The stretch of the target that this minibinder covers is a long, mixed surface. Greasy side chains and an exposed tryptophan sit among several acidic residues, with a patch of small residues and a methionine further along. The target is an Rrf2 family transcriptional regulator, and the sequence shown may be one domain of it. The binder is a 68-residue helical protein. Everything below, structures and outcomes alike, is computed from modelled interfaces; nothing was measured in an experiment.

Target: MKVTYHTDYALRLLIYLLTHPDDVVSTRTVAEVYGVSLNHMNKVSQHLVKLGLLNATRGRGGGVKLSEVAREWRLGDLVRQLEPTGEIAQCSGNSTVEPCRIAPVCYIRSIFAGGTMAFYNHLNGYKIEDLTAKNADEMRQLLDGA

Starting binder: QTFAEKEIEKMEKMSPYEAYKYFQKVMDELQEKMRKAVKKGKEKKALKILRERTELNKLMSELMKELV

Computed backbone of the complex, before any changes:
């Protein structure tokens, strides 16, 4: 089971900002540090601004920084917002033209919903601020060494 | 009685999957309210919404263990 690249890049951006909390940071800088697509990092940044985790500053010298509530976000709530469906079972998809024949009595959807809840509840044991809690100085050195 | 406790009482009257779908709807509504509060600079309101979301998630996880 893997999170999407979108979620992975979002977490990397948040880690960078957590290690540079006083800076307004361009997405180009972050994309260069991690060696990833600027276009993808821009999409991620815009999504996090829309969710309320980042504040954007426009113009020359502009970029993003953590919003005042970003550190208090729970990790599971964030991942839930970033993942397209949040549902594991195929028959629970919203794009199905025809309903599943056994949907009225299907217990599988309930079982998978329970598993999904357990996964996000486990992640909600951590706040965004916890992503750098054990190794912030080492992370900052690696990121700045680029 | 908290916001989350009130919502859970409604969900207890639903089938497990119906409760899960209702929960997702409530979570989306909380996220939209939180986004608006952050945009308006209302930090205390935004933090209150984050706490409500966290409590609702925890109580819903407990409810699903009992139902499934």

In the starting model, the binder's helices 2 and 3 do most of the work. From helix 2, Q31 hydrogen-bonds to the backbone of the target's L51 and packs against L51, W73 and Q81, while M34 leans on W73 and R35 on K50. From helix 3, L47 and L50 cover the target's V69 and E72, with L50 also reaching W73. Binder R53 forms a salt bridge with the target's D77, and N57 hydrogen-bonds to the same residue. At the far end, Y17, Y20, F23, M60 and M64 meet a region that includes the target's E87, R109, A113 and M117.

Each step below tries one or more replacements on the best design so far.

Step 1 combines P16T/L50A/T54W/S61M. The variant's engagement with the target likely fades, and by a large margin. Before the change, binder L50 packs on the target's V69, E72 and W73, T54 on R74, and S61 on N121, while P16 only grazes S110. The model finds no settled placement for the variant, so its new contacts can't be read. Cutting L50 down to alanine probably gives up greasy contact, but the other three replacements may share the blame. The starting design stays in place.

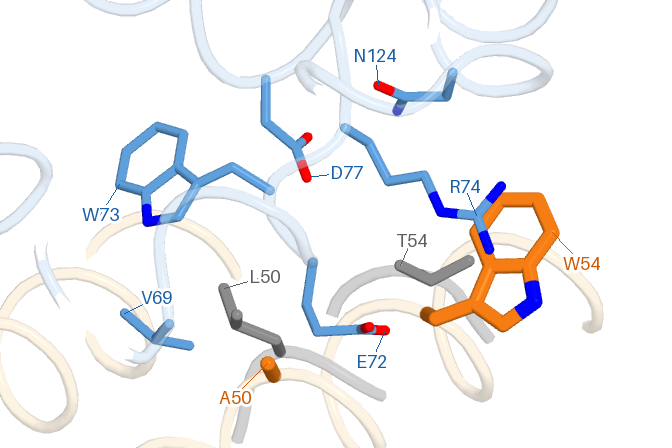
T54W and L50A near the target's V69, E72, W73, R74 and D77, with the old side chains in gray, the new ones in orange and the target's residues in blue. Only one of the repeated predictions is pictured each time, with dashes for its possible hydrogen bonds; the description keeps to bonds found in a majority of the models.

Step 2 pairs Y20I/Q31R. Checked in silico, the pair looks like a binder downgrade. Binder Y20 had packed on the target's E87, A113 and M117, and Q31 had both its hydrogen bond to the backbone of L51 and its packing on L51, W73 and Q81. The new arrangement is too uncertain to say which of these survive. One plausible cost is placing a charged arginine against the greasy L51, though the two replacements can't be separated. The starting design is kept.

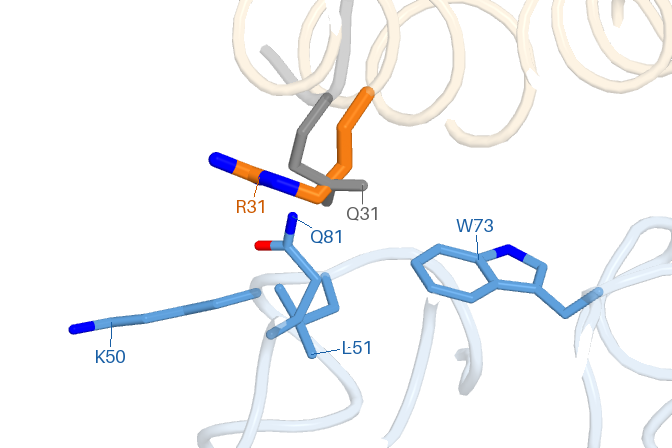
Q31R beside the target's K50, L51, W73 and Q81.

Step 3 brings together Y20H/F23W/A46R/M64I. For this variant, the predicted binding affinity declines. Three of the four original side chains sit toward the far end of the interface: Y20 on the target's E87, A113 and M117, F23 on M117, and M64 on A113 and G114. The fourth, A46, makes only light contact with V69. With no reliable pose for the variant, the contacts don't explain which replacement hurts. The starting design carries on.

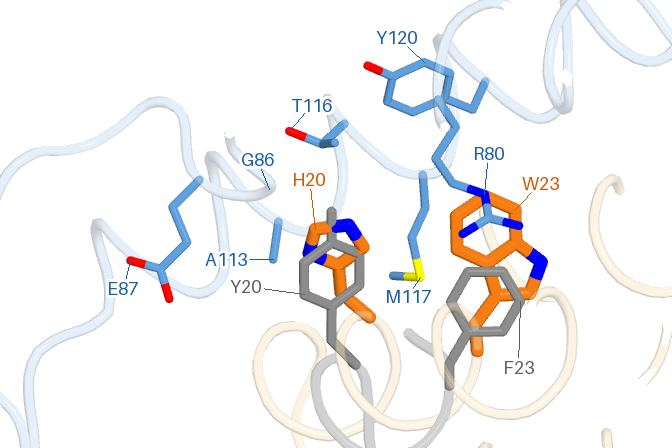
Y20H and F23W around the target's E87, A113, T116, M117 and Y120.

Step 4 joins Q31I/R53F. The predicted binding outcome, with the best design so far as the point of comparison, is a large gain. Binder I31 gives up the hydrogen bond to L51's backbone and the contact with W73, but still packs on the target's L51 and Q81. F53 gives up the salt bridge with D77, yet packs on W73, D77 and Q81. The whole pose shifts too: M34 now also reaches V69, V38 reaches S67, and N57 packs on D77, while Y17 and Y20 lose their packing on R109, A113 and M117. A likely reason is that phenylalanine, being aromatic, suits the tryptophan better than arginine does, but the pair was tested together. This variant becomes the best design so far.

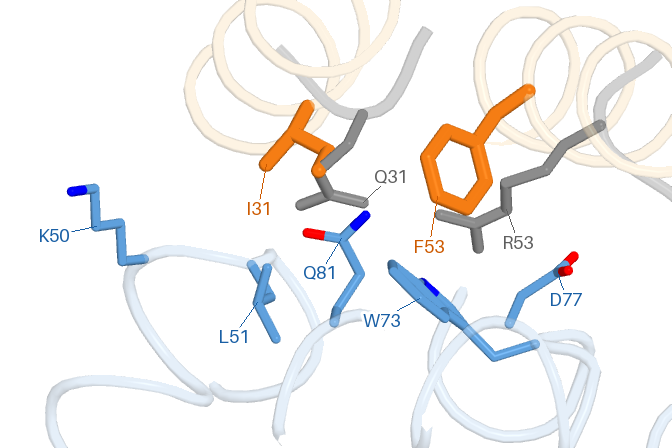
Q31I and R53F beside the target's K50, L51, W73, D77 and Q81.

Step 5 makes a single replacement, F53L. The variant's engagement with the target likely fades, again by a large margin. Phenylalanine had covered the target's W73, D77 and Q81; leucine gives no dependable pose. Because nothing else changes, this is a clean comparison: leucine is greasy too, so the inference is that greasiness alone is not enough here and the aromatic ring matters. F53 stays.

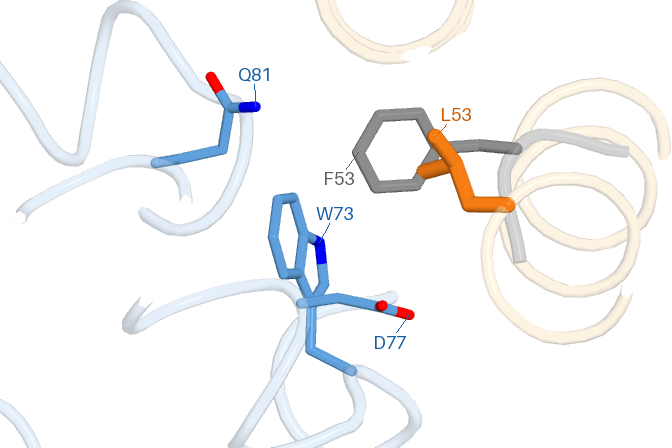
F53L facing the target's W73, D77 and Q81.

Step 6 tries Y20L/F53L. Checked in silico, it looks like a severe binder downgrade. Since the pose shift, binder Y20 only skims the target's T85 and A89, so it had little to lose. Leucine at 53 holds no steady contact where phenylalanine had packed on W73, D77 and Q81, and M34 lets go of V69. The result fits the loss seen with F53L alone, although Y20L may add to it. The best design so far is unchanged.

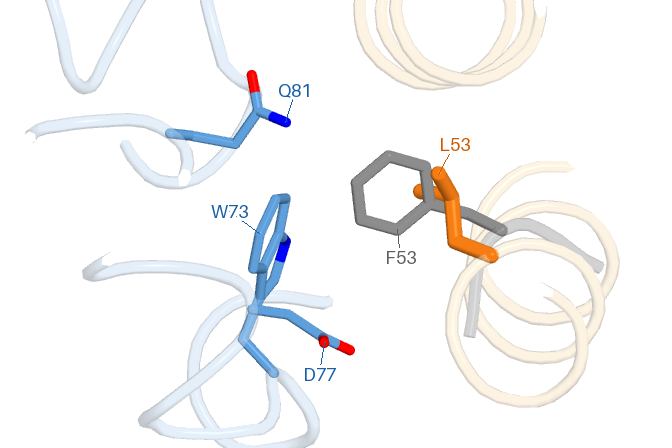
F53L, from the pair with Y20L, near the target's W73, D77 and Q81.

Step 7 combines F53E/S61T. For this variant, the predicted binding affinity drops steeply. F53 had its packing on the target's W73, D77 and Q81, and S61 had a hydrogen bond to N121. No trustworthy pose emerges for the replacements. Glutamate would put a negative charge near the target's own negative D77, which probably hurts, but S61T can't be cleared of a part in it. Both original residues remain.

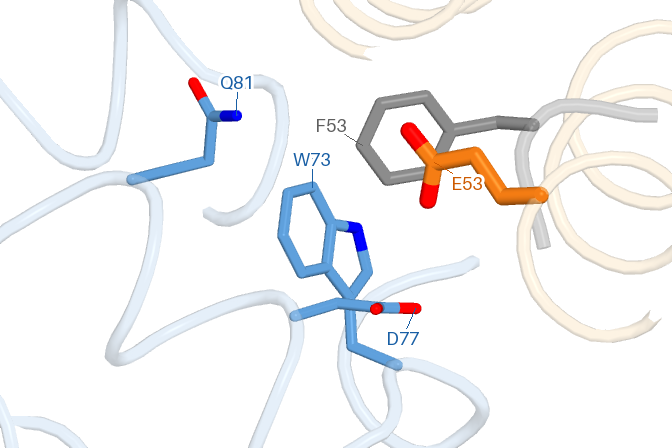
F53E beside the target's W73, D77 and Q81.

Step 8 makes four replacements, R35I/K39R/L47H/N57A. The predicted binding outcome against the best design so far is a large loss. Binder I35 keeps the contact with the target's K50 and adds L51, and position 39 has no steady contact before or after. L47H keeps V69 but loses E72. N57A loses its packing on D77 and its hydrogen bond to R80, leaving only faint touches. The pose moves as well, with F53 coming away from W73 while P16 and Y17 pick up S110 and E87. Alanine's lack of a polar group probably contributes, but the four can't be told apart. The variant is set aside.

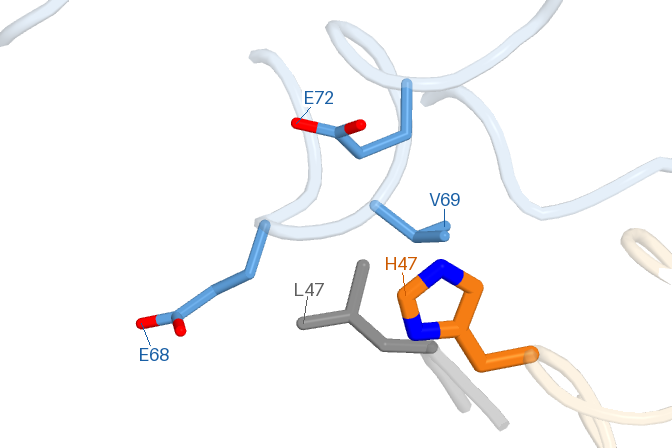
L47H near the target's E68, V69 and E72.

Step 9 pairs E43G/K65V. The variant's engagement with the target likely fades. Binder E43 had packed on the target's E68 despite the like charges. With glycine there is no side chain to pack, only a hydrogen bond from the binder's backbone to E68. K65, which had lightly touched M117 and N121, keeps just the touch on M117 as valine. Lost side-chain contact is a fair inference, though neither replacement is isolated. The best design so far holds its place.

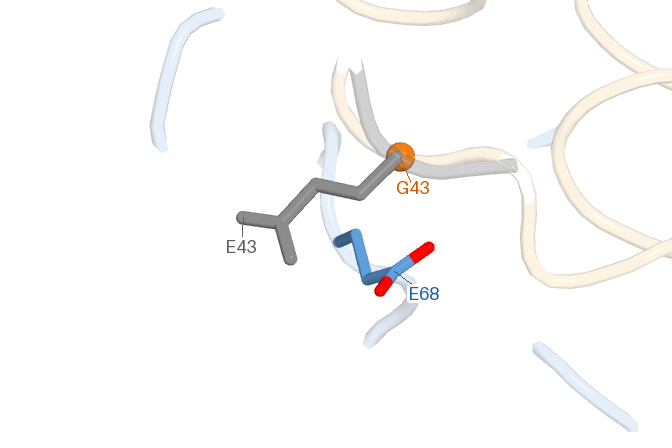
E43G beside the target's E68.

Step 10 is a single replacement, M27Q. Checked in silico, it looks like a binder upgrade. Methionine at 27 has no steady contact with the target, and glutamine manages only a light touch on Q81. Elsewhere, N57 trades its hydrogen bond to the target's R80 for one to D77. These are small changes, and they don't fully explain the gain. M27Q is carried forward in the new best design.

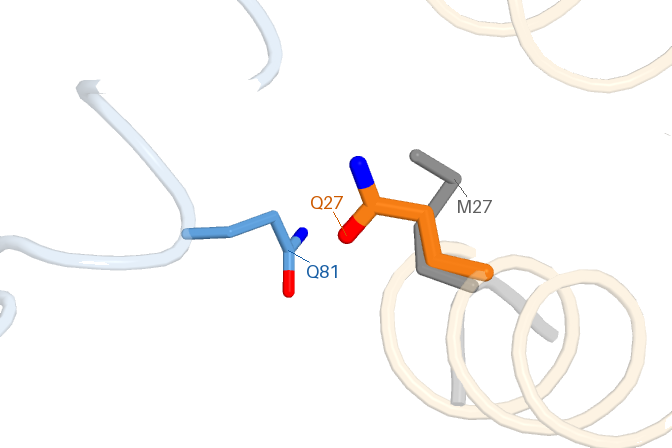
M27Q near the target's Q81.

Step 11 tests M34F alone. For this variant, the predicted binding affinity declines heavily. On paper, the contacts look no poorer: F34 still packs on the target's V69 and W73 and adds G52, and T54 gains a hydrogen bond to D77. The one listed loss is V38's packing on S67. The contacts therefore don't account for the size of the drop; the bulkier, stiffer ring may simply fit less well than methionine. M34 is retained.

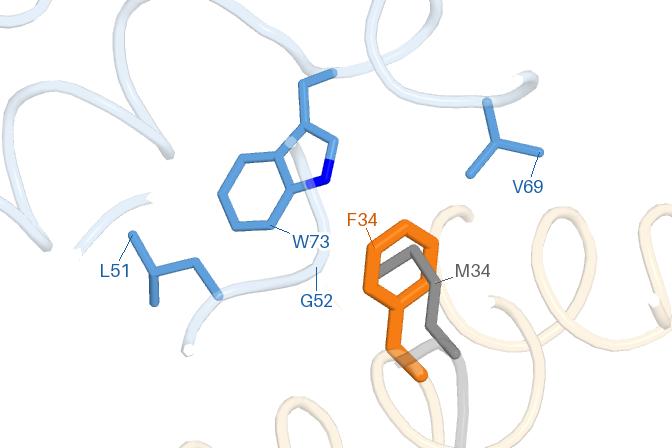
M34F among the target's L51, G52, V69 and W73.

Step 12 changes V38M/E43Q/A46L/V68K. The predicted binding outcome, set against the best design so far, is a large loss. V38 had packed on the target's S67 and E43 on E68, A46 had brushed V69, and V68 had no steady contact. The variant's placement is too unsure to show what replaced them. Removing the like charge at 43 does not rescue the group, and the contacts can't say which member does the damage. All four replacements are dropped.

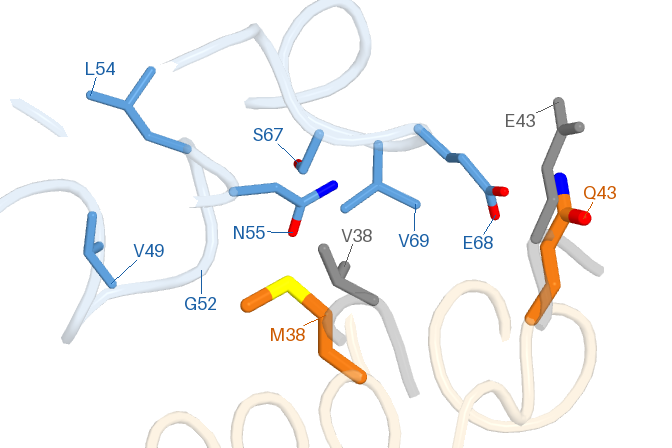
V38M and E43Q near the target's G52, S67, E68 and V69.

Step 13 is N57D by itself. The variant's engagement with the target likely fades, and the drop is large. Asparagine hydrogen-bonds to the target's D77 and packs on it; with aspartate, the model no longer settles on a pose. The two side chains are similar in size, so the likely culprit is charge: an acid facing the target's acidic D77 should be repelled. N57 remains.

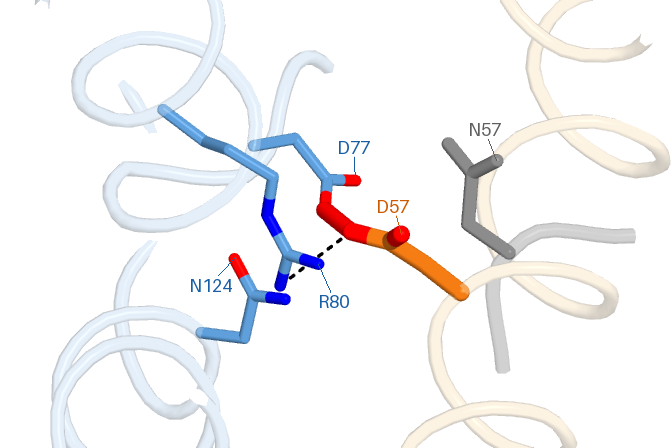
N57D facing the target's D77, R80 and N124.

Step 14 joins I31F/V38A. Checked in silico, the pair looks like a major binder downgrade. Isoleucine at 31 had packed on the target's L51 and Q81, and V38 on S67. No clear pose remains to show how the variant meets them. Phenylalanine may be too large for position 31, and alanine may be too small at 38, but the test doesn't separate the two. The best design so far stands.

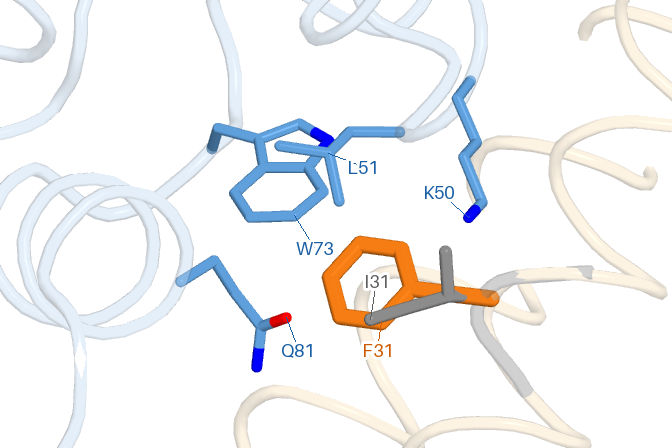
I31F, with the variant laid onto the earlier design's pose, beside the target's K50, L51, W73 and Q81.

Step 15 replaces one residue, E43T. For this variant, the predicted binding affinity holds steady. Threonine still packs on the target's E68 and removes the like charge. R35 also picks up G52, and V38 picks up V69. Losing the repulsion might be expected to help, but shedding the charge brings no clear benefit here. With nothing gained overall, E43 is kept.

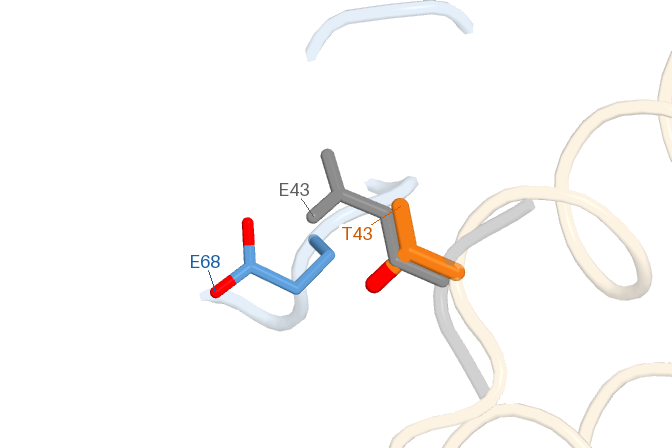
E43T beside the target's E68.

Step 16 combines I31V/E43D/T54S/S61A. The predicted binding outcome relative to the best design so far is a loss. Valine at 31 keeps the target's L51 but loses Q81. D43 still packs on E68 with like charge, and S54 makes the same faint contacts with R74 and D77 as before. S61A swaps a hydrogen bond to N121 for a light touch on M117. As the pose shifts, M34 also loses V69. Smaller side chains and a missing polar group probably weaken the fit, with no way to rank them. The variant goes no further.

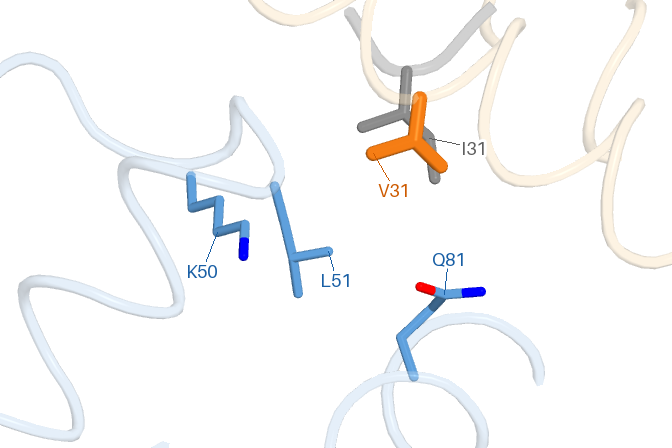
I31V near the target's K50, L51 and Q81.

Step 17 tries M34I/R35V/E43Q/L50A. The variant's engagement with the target likely fades by a wide margin. These positions had covered much of the middle of the site: M34 on the target's V69 and W73, R35 on K50, E43 on E68, and L50 on V69, E72 and W73. The variant has no well-defined pose. Shrinking L50 to alanine is again a reasonable suspect for lost greasy contact, but only a suspect. The earlier residues stay.

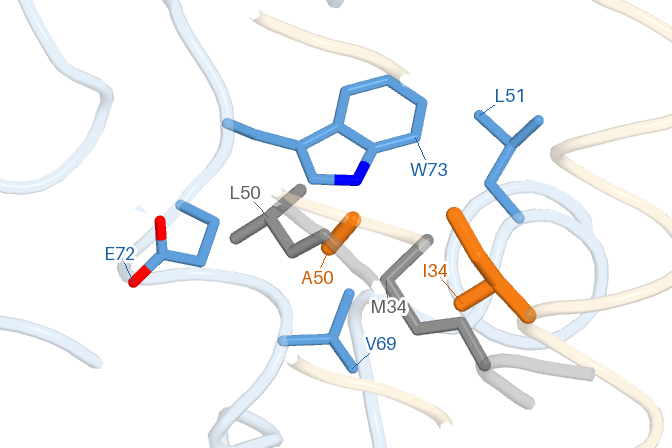
L50A and M34I among the target's L51, V69, E72 and W73.

Step 18 makes the group I31Q/M34F/V38Y/E43H. Checked in silico, it looks like a drastic binder downgrade. Here the model shows the binder resettling elsewhere: Q31 packs on the target's M117, F34 on A113, G114 and M117, and Y38 on S110 and I111, while H43 packs on Y107 and S110 and hydrogen-bonds to S110. In exchange, R35 loses K50, and F53 loses both W73 and D77. New contacts are plentiful, yet they seem not to repay the loss of the old site. The best design so far is untouched.

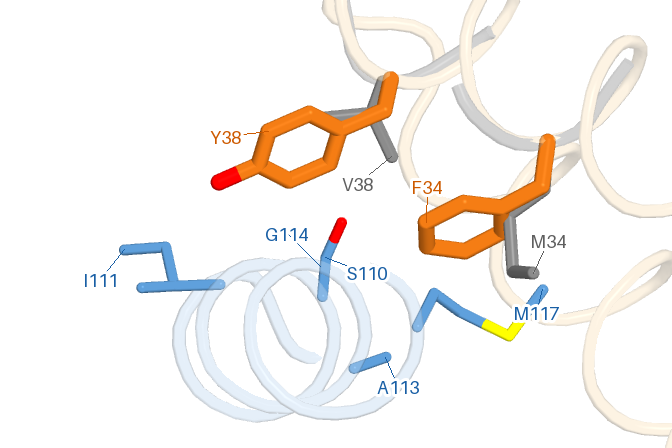
V38Y and M34F near the target's S110, I111, A113, G114 and M117, with the old binder laid onto the new pose.

Step 19 combines Y20K/R35M/L47K/V68I. For this variant, the predicted binding affinity improves. K47 gives up packing on the target's V69 but keeps E72 and forms a salt bridge with it, a natural match of opposite charges. M35 holds K50 and adds G52, and I68 now packs on M117, where V68 had no steady contact. Position 20 has no steady contact either way. Any of the three contacting replacements could be behind the gain, and none is isolated. This variant becomes the best design so far.

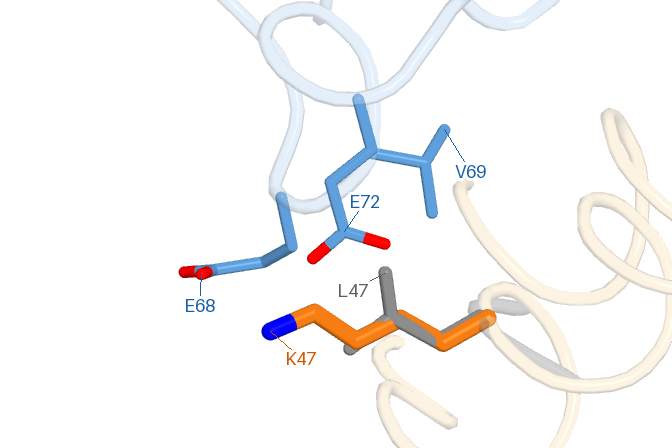
L47K beside the target's E68, V69 and E72.

That last variant is also the best overall, with a predicted improvement over the starting design that is large.

Final binder: QTFAEKEIEKMEKMSPYEAKKYFQKVQDELIEKMMKAVKKGKEKKAKKILREFTELNKLMSELMKELI

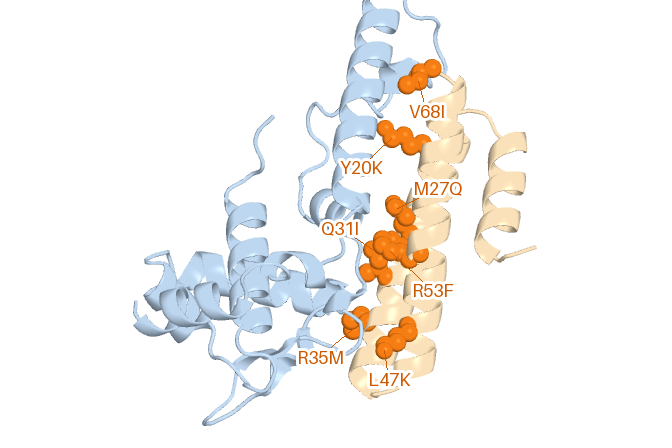
The whole final complex, with the target in pale blue, the binder in pale orange and the side chains that differ from the start as orange spheres.

What does this target want from a binder? Above all, the predictions favor an aromatic side chain at binder position 53, against the target's W73 and D77. Phenylalanine arrived there in a strongly improved pair, and swapping it alone for leucine was costly. Next to it, position 57 favors asparagine, a neutral polar residue that can hydrogen-bond to D77; aspartate alone did badly, and alanine appeared only in a losing group.

Around that core, the predictions favor methionine at 34, on the target's V69 and W73, with phenylalanine clearly worse when tested alone. Leucine at 50 covers V69, E72 and W73, and both groups that cut it to alanine lost heavily. Isoleucine at 31 suits L51 and Q81: arginine, valine, phenylalanine and a return to glutamine all came in losing groups, so the preference is suggestive, not proven.

At the edges, lysine at 47 pairs with the target's acidic E72, methionine at 35 covers K50 and G52, and isoleucine at 68 reaches M117. These three arrived together, so their separate worth is unknown. Serine at 61 keeps a hydrogen bond to N121, and every replacement there sat in a losing group. Position 43 looks more forgiving, since threonine matched glutamate next to E68, though glycine, in a pair, did not.

What to avoid follows from the same pattern: adding negative charge beside D77, trimming the greasy side chains that cover V69 and W73, and assuming that a bigger side chain or a longer list of contacts means a better predicted fit.